The surface this nanobody covers is a patch of strands and adjoining loops, where acidic side chains lie among a few hydrophobic and basic ones. It belongs to a single-strand binding protein family protein from Bacillota.

Target sequence: MEGMNNVVELCGSIADKPRFSHMGGSESYFSFPLDIERLSGFVDTVNIIVRQEMLEKLEIEDSQHIAVTGELRSFNNKRGDGSRLVISVFAKELYFTDDEDKNLVRLTGAICKKPNLRKTPMGRQICDIMLAVNRRYGRSDYLPCIAWGRLAEGAAELAVGDTISLEGRIQSRKYIKNENGAATERTAFEVSIVTLLP

Starting nanobody: EVQLVESGGGLVQTGDSLRLSCAASGSTDNIAIMAWFRQAPGKQRELVARVLNDGTTSYADFAKVRFTISRDTAKQTVYLQMSSLRPEDTAVYYCAVRKKSKTYWGQGTQVTVSS

The two are predicted to dock like this:
Amino acid sequence: MEGMNNVVELCGSIADKPRFSHMGGSESYFSFPLDIERLSGFVDTVNIIVRQEMLEKLEIEDSQHIAVTGELRSFNNKRGDGSRLVISVFAKELYFTDDEDKNLVRLTGAICKKPNLRKTPMGRQICDIMLAVNRRYGRSDYLPCIAWGRLAEGAAELAVGDTISLEGRIQSRKYIKNENGAATERTAFEVSIVTLLP
Amino acid sequence: EVQLVESGGGLVQTGDSLRLSCAASGSTDNIAIMAWFRQAPGKQRELVARVLNDGTTSYADFAKVRFTISRDTAKQTVYLQMSSLRPEDTAVYYCAVRKKSKTYWGQGTQVTVSS
């Protein structure tokens, strides 16, 4: 079944008006940020990519609360300030809703780098995983994922080439990057693993 | 359970500055997003700017250079500093907050910019 290895379900608030992003074949794609509230009150802002046709069927205002289903995609941003993976959600469906905020990702893919078990500065165990998730027609998305605690220990035992299934959420994380002697704040996106599925 | 009171609107001249304030009261713990919207007559309500609880801001294109949003967490108050005002900024400005997946709106404050 198409798309079963890469499923995203989000519910949140539009944080800015959609803007033209790029052409894909003969179709125009637009991009907008979506604010998704965690239970703690912290907010993850996720980039949504959507076809122009889909927007025209749905009048979208910046203040509107929407549900989005789609796929997580990655691409390498080499034209800017060097190599960097950019993570976006390609929308397959979006609609207005009164539902609570939601951030759910289900992925099935192959471990493409040796998992990196480490500790955060606060002493928590964390495991970095790079997951290759296939698209149709031979293309793949490379999605950075993290596991922590007991889950990190289990993830660290996985080998390159292993196929896993997981559930998690898209998370944004701020960090400081030193560029030409100036510190700049950047945002990274990753999948925070909640469950490794059987 | 959150009540919002806007203030600071009024009639000003082109080129003037105004500072809008919005005080949140009631159950104000864990407010995730504070925002300003505006609505000109016959137009749809549009986002001007929003600020997250970690201080991150975002602005509409028309606001990026001339407006500044800020948040005083101790007072649970959000501000919009508007400078170099133009007639097209004439609108009712609304305060909004999001808490636990629910949006609360103020009643609005009128800003009128004459030439």

Every structure and every effect on binding described here is a computer prediction, not a measurement. Residues are numbered sequentially along each chain, not by an antibody scheme. Each design is compared with the parent sequence, meaning the best one so far.

## Design 1: S101R

Problem: In the binder's CDR3, Ser101 rests against target Glu100 and hydrogen bonds to target Asp101 and, through its backbone, Glu37. How does arginine fare among these acids?

Solution: The modelled interface deteriorates sharply, and no reliable pose emerges. Despite its complementary charge, arginine is probably too long to replace serine here.

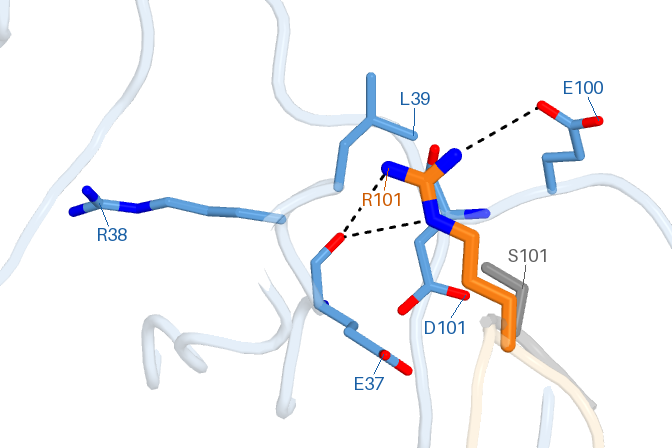
S101R near target Glu37, Glu100 and Asp101, with the old side chain gray, the new one orange and target residues blue. Throughout, dashed lines are the polar contacts of just the one model drawn; the description keeps to bonds found in a majority of the models.

## Design 2: N53P+D54P

Problem: In CDR2, binder Asn53 hydrogen bonds to the backbone of target Gly41, and binder Asp54 forms a salt bridge with target Lys174. What do two prolines do?

Solution: The modelled interface deteriorates greatly, leaving the docking uncertain. Lost polar contacts or a distorted loop could be responsible, and neither mutation can be singled out.

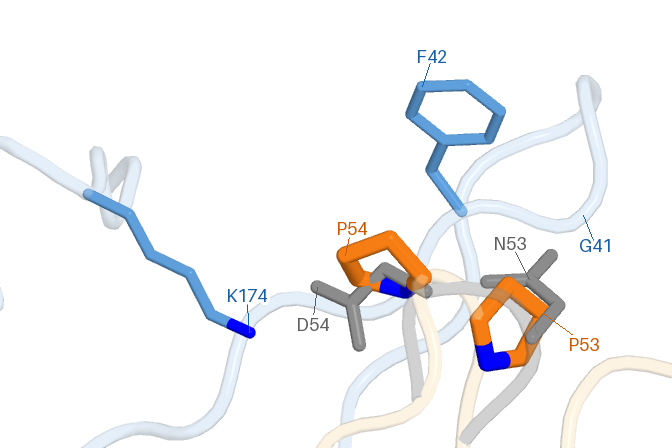
N53P+D54P overlaid on the parent pose, near target Gly41, Phe42 and Lys174.

## Design 3: R98V

Problem: Binder Arg98, in CDR3, hydrogen bonds to target Ser13 and His65 and pairs with target Asp101. What follows from a change to valine?

Solution: A large deterioration of the modelled interface follows, with no dependable placement. Short, nonpolar valine presumably leaves that polar network unserved.

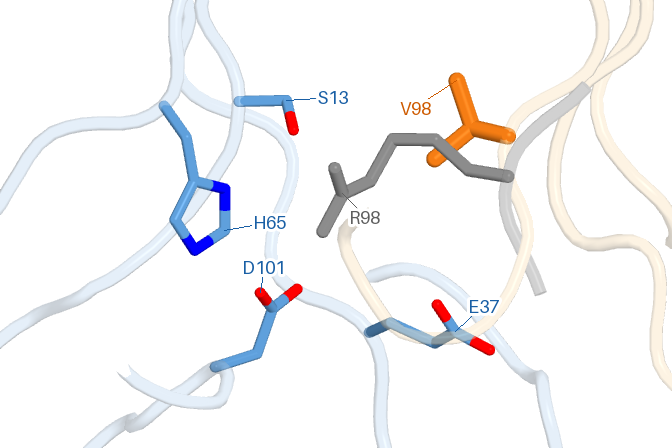
R98V with target Ser13, His65 and Asp101.

## Design 4: N53H+Y59H

Problem: Binder Asn53 bonds to the backbone of target Gly41, while binder Tyr59, also in CDR2, only grazes target Asp16 and Arg19. What if both become histidine?

Solution: The modelled interface improves, and both mutations join the parent sequence. His53 lies against target Phe42 and Val43 and hydrogen bonds to the Val43 backbone. His59 just brushes target Asp16, and binder Gln44 gains contact with target Ile60. A ring that both packs and bonds may suit position 53, but the mutations are not tested separately.

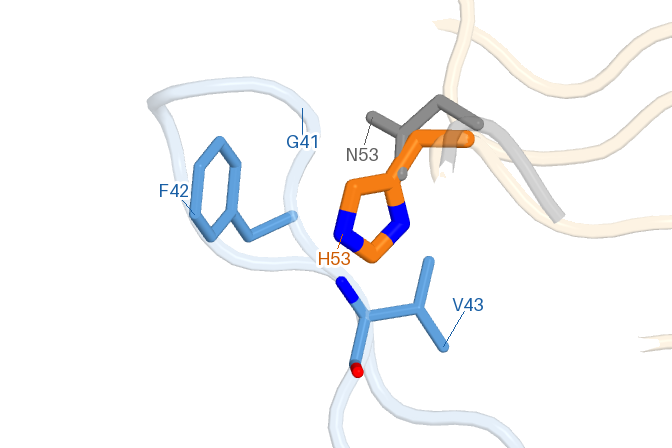
N53H with target Gly41, Phe42 and Val43.

## Design 5: R98Q+T103R

Problem: Binder Arg98 engages target Ser13, His65 and Asp101, whereas binder Thr103 has no lasting contact. What happens with glutamine at 98 and arginine at 103?

Solution: The modelled interface deteriorates severely, and the pose is unresolved. Losing the Arg98 salt bridge is a plausible cause, given R98V, though T103R may contribute.

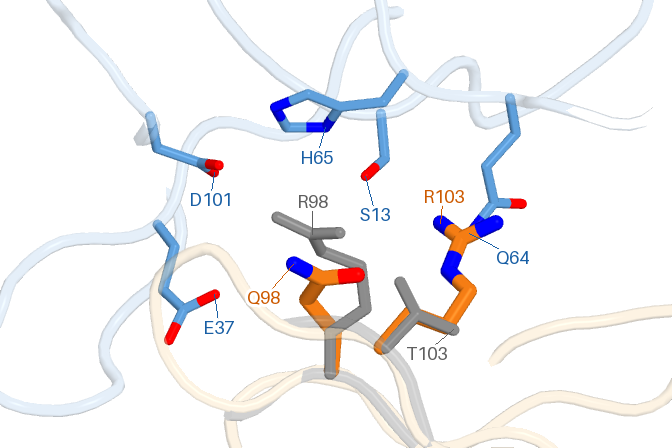
R98Q+T103R overlaid on the parent pose, near target Ser13, His65 and Asp101.

## Design 6: S101G

Problem: Binder Ser101 touches target Glu37, Glu100 and Asp101. What does removing its side chain do?

Solution: The modelled interface deteriorates markedly. Gly101 keeps only the backbone bond to target Glu37. Elsewhere, binder Arg98 settles against target His65 and binder Gln44 leaves target Ile60. Serine's bonds to Asp101 appear to matter, and glycine may also loosen the loop.

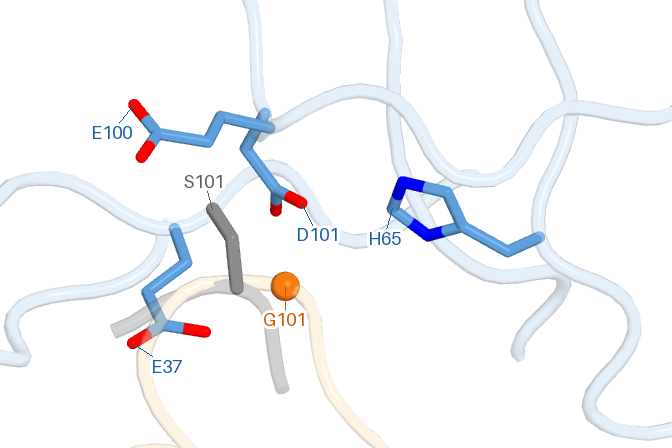
S101G with target Glu37, Glu100 and Asp101.

## Design 7: K100L

Problem: Binder Lys100, in CDR3, hydrogen bonds to target Glu37 through its backbone. How does leucine compare?

Solution: The modelled interface deteriorates greatly, with no trustworthy pose. A backbone contact does not explain this, although lysine's charge may suit the acidic surroundings.

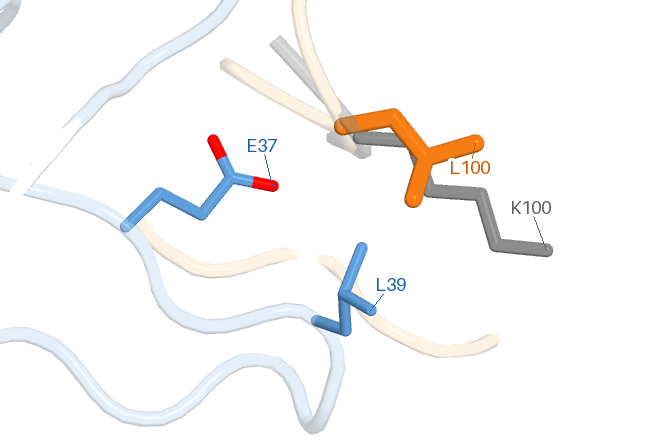
K100L overlaid on the parent pose, near target Glu37 and Leu39.

## Design 8: H53F+S101A

Problem: Binder His53 contacts target Phe42 and Val43, and binder Ser101 contacts target Glu37, Glu100 and Asp101. What do nonpolar replacements of similar size bring?

Solution: They bring a steep deterioration of the modelled interface and no clear docking. Both remove side-chain hydrogen bonding, so either or both could be the cause.

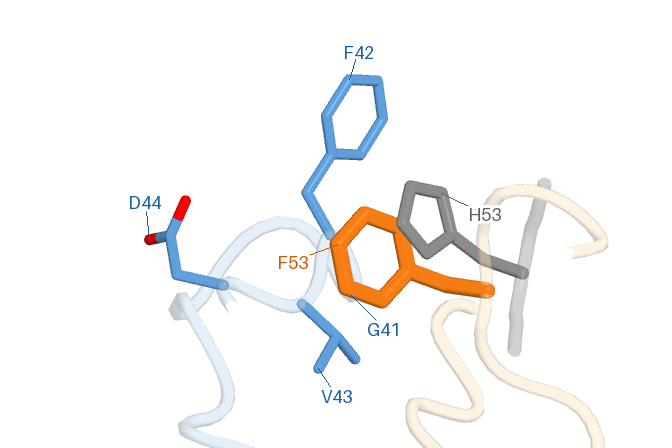
H53F overlaid on the parent pose, near target Phe42 and Val43.

## Design 9: S101D

Problem: Binder Ser101 bonds to target Glu37 and Asp101 and lies against Glu100. What about aspartate, another short polar residue?

Solution: The modelled interface deteriorates heavily. The new aspartate still touches target Glu100, bringing like charges together. Binder His53 loses its hold on target Val43, as does binder Gln44 on target Ile60, suggesting that repulsion shifts the whole nanobody.

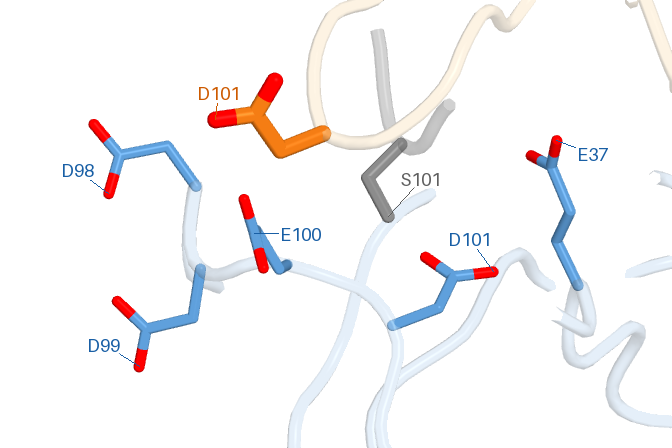
S101D with target Glu37, Glu100 and Asp101.

## Design 10: L52F

Problem: Binder Leu52, in CDR2, sits against target Val43. How does phenylalanine affect this hydrophobic contact?

Solution: The modelled interface deteriorates by a wide margin, and no firm pose is found. The ring probably needs more room than the site offers.

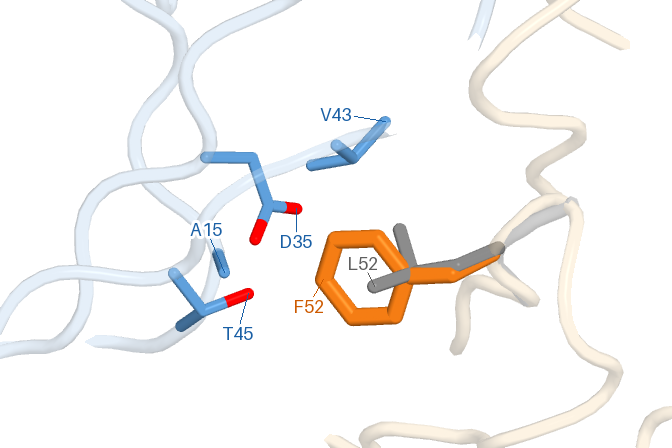
L52F overlaid on the parent pose, near target Asp35, Val43 and Thr45.

## Design 11: L52V

Problem: What if binder Leu52, against target Val43, becomes valine instead?

Solution: The modelled interface improves, and L52V is carried into the parent sequence. Val52 touches the same target residue, so the contacts alone do not explain the gain. A compact branched side chain may simply fit more easily.

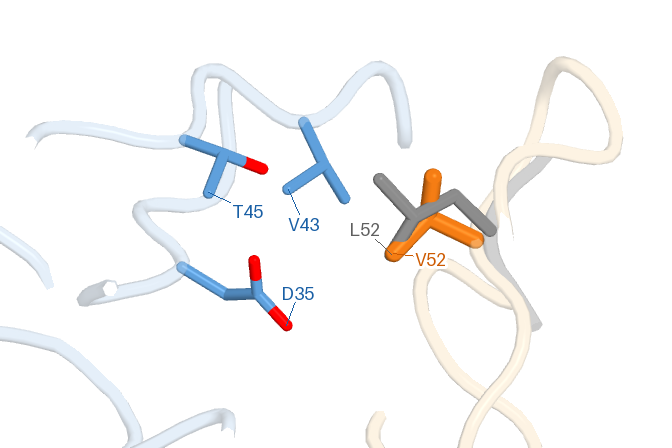
L52V with target Asp35, Val43 and Thr45.

## Design 12: N30F

Problem: Binder Asn30, in CDR1, leans on target Ser40. What does an aromatic ring do here?

Solution: The modelled interface deteriorates sharply. Phe30 still meets Ser40, but binder Phe37 moves from target Gln64 to Ser63, binder Leu47 picks up target Asp62, and binder Ser58 loses its bond to the backbone of target Ala15. The added bulk may tilt the nanobody.

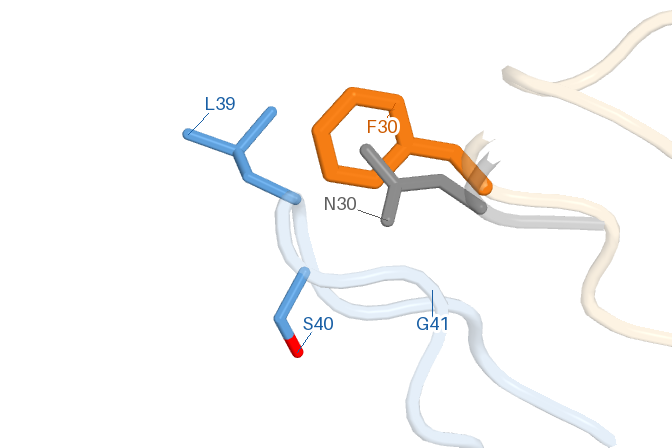
N30F with target Leu39, Ser40 and Gly41.

## Design 13: A32L

Problem: Binder Ala32, in CDR1, lies against target Glu37 and Gly41. How does leucine fare?

Solution: A large deterioration of the modelled interface results, with no reliable placement. Leucine likely overfills a space suited to a methyl group.

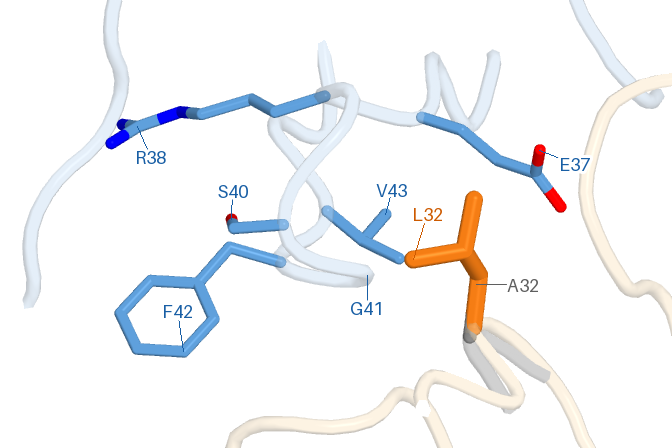
A32L overlaid on the parent pose, near target Glu37 and Gly41.

## Design 14: R50L

Problem: Binder Arg50, in CDR2, forms a salt bridge with target Asp35. What does hydrophobic leucine do there?

Solution: The modelled interface deteriorates severely, and the docking becomes uncertain. Asp35 is presumably left without a compensating charge.

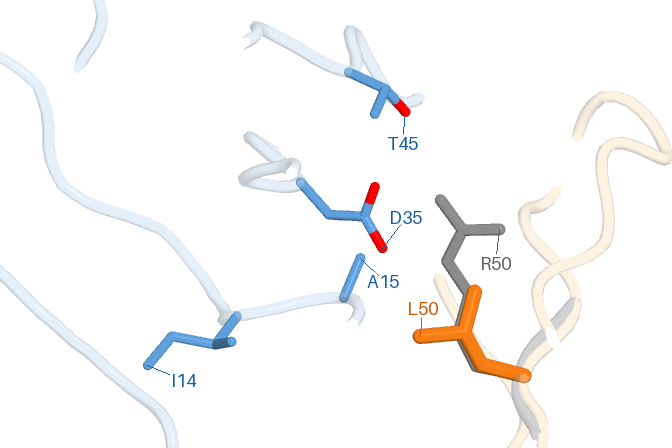
R50L overlaid on the parent pose, near target Ala15, Asp35 and Thr45.

## Design 15: I33T

Problem: Binder Ile33, in CDR1, rests on target Asp35. What is the effect of smaller, polar threonine?

Solution: The modelled interface is essentially unchanged, and the parent sequence keeps isoleucine. Thr33 only skims target Asp35 and Val43, while new salt bridges join binder Asp61 to target Lys17 and binder Arg98 to target Glu37. These may offset the lost packing.

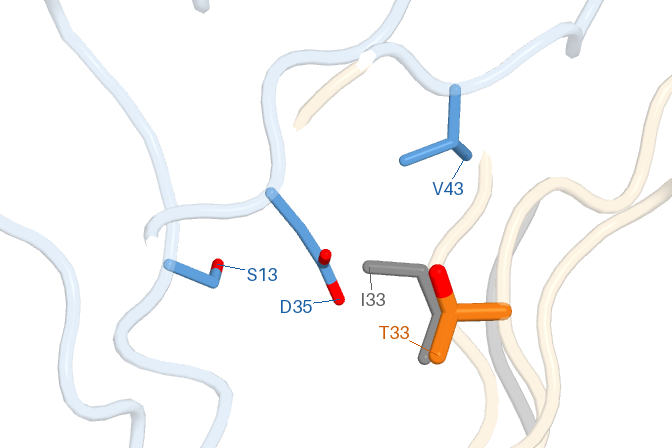
I33T with target Ser13, Asp35 and Val43.

## Design 16: R50N

Problem: Binder Arg50 pairs with target Asp35. How does asparagine, a neutral hydrogen bond donor, compare?

Solution: The modelled interface deteriorates greatly, without a settled pose. Together with R50L, this suggests the site needs arginine's charge, its reach or both.

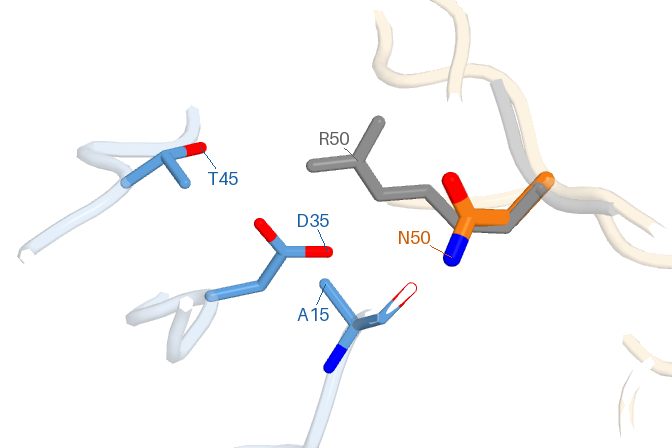
R50N overlaid on the parent pose, near target Ala15, Asp35 and Thr45.

## Design 17: A32F

Problem: Binder Ala32 touches target Glu37 and Gly41. What happens with a flat phenylalanine ring?

Solution: The modelled interface deteriorates steeply, and the nanobody cannot be placed reliably. As with leucine, crowding is the likely reason.

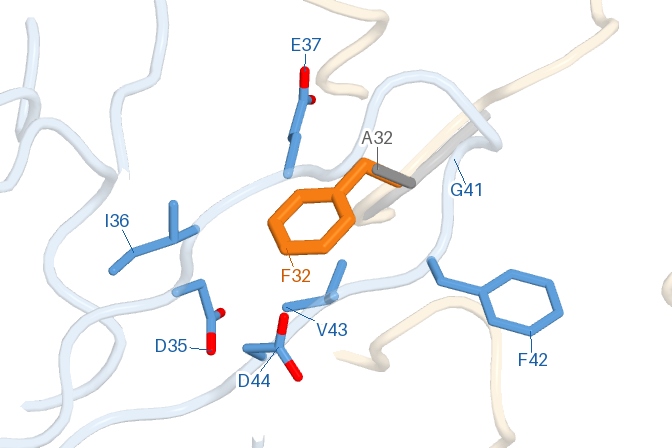
A32F overlaid on the parent pose, near target Glu37, Gly41 and Val43.

## What this target wants

The best design is L52V+N53H+Y59H. Its modelled interface is greatly improved over the start, though predicted with only moderate confidence.

Final sequence: EVQLVESGGGLVQTGDSLRLSCAASGSTDNIAIMAWFRQAPGKQRELVARVVHDGTTSHADFAKVRFTISRDTAKQTVYLQMSSLRPEDTAVYYCAVRKKSKTYWGQGTQVTVSS

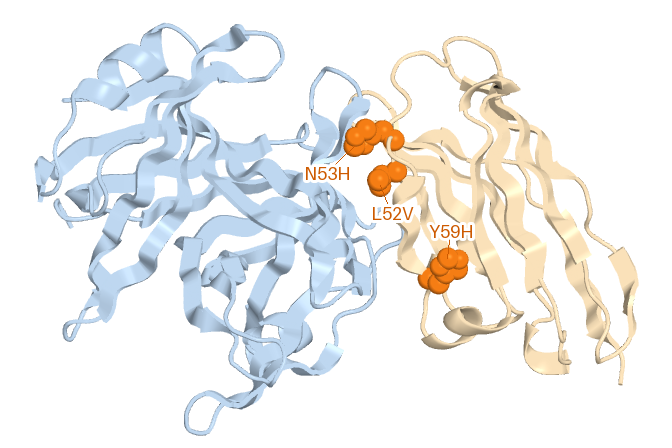
The final complex, with the target pale blue, the binder pale orange and the side chains changed by L52V+N53H+Y59H as orange spheres.

The predictions favor positive binder residues facing the target's acids: Arg50 at target Asp35, Arg98 at target Asp101, Ser13 and His65, and Lys100 near target Glu37. At binder position 101 they favor small, neutral, hydrogen-bonding serine over arginine, glycine or aspartate.

Around target Phe42 and Val43, they favor a compact hydrophobic valine at binder position 52 and a polar histidine ring at 53, whose benefit is seen only together with His59. Binder position 33 accepts either isoleucine or threonine.

The changes to avoid, by these predictions, are added bulk at binder positions 30, 32 and 52, paired prolines at 53 and 54, and loss of the basic side chains at 50, 98 and 100.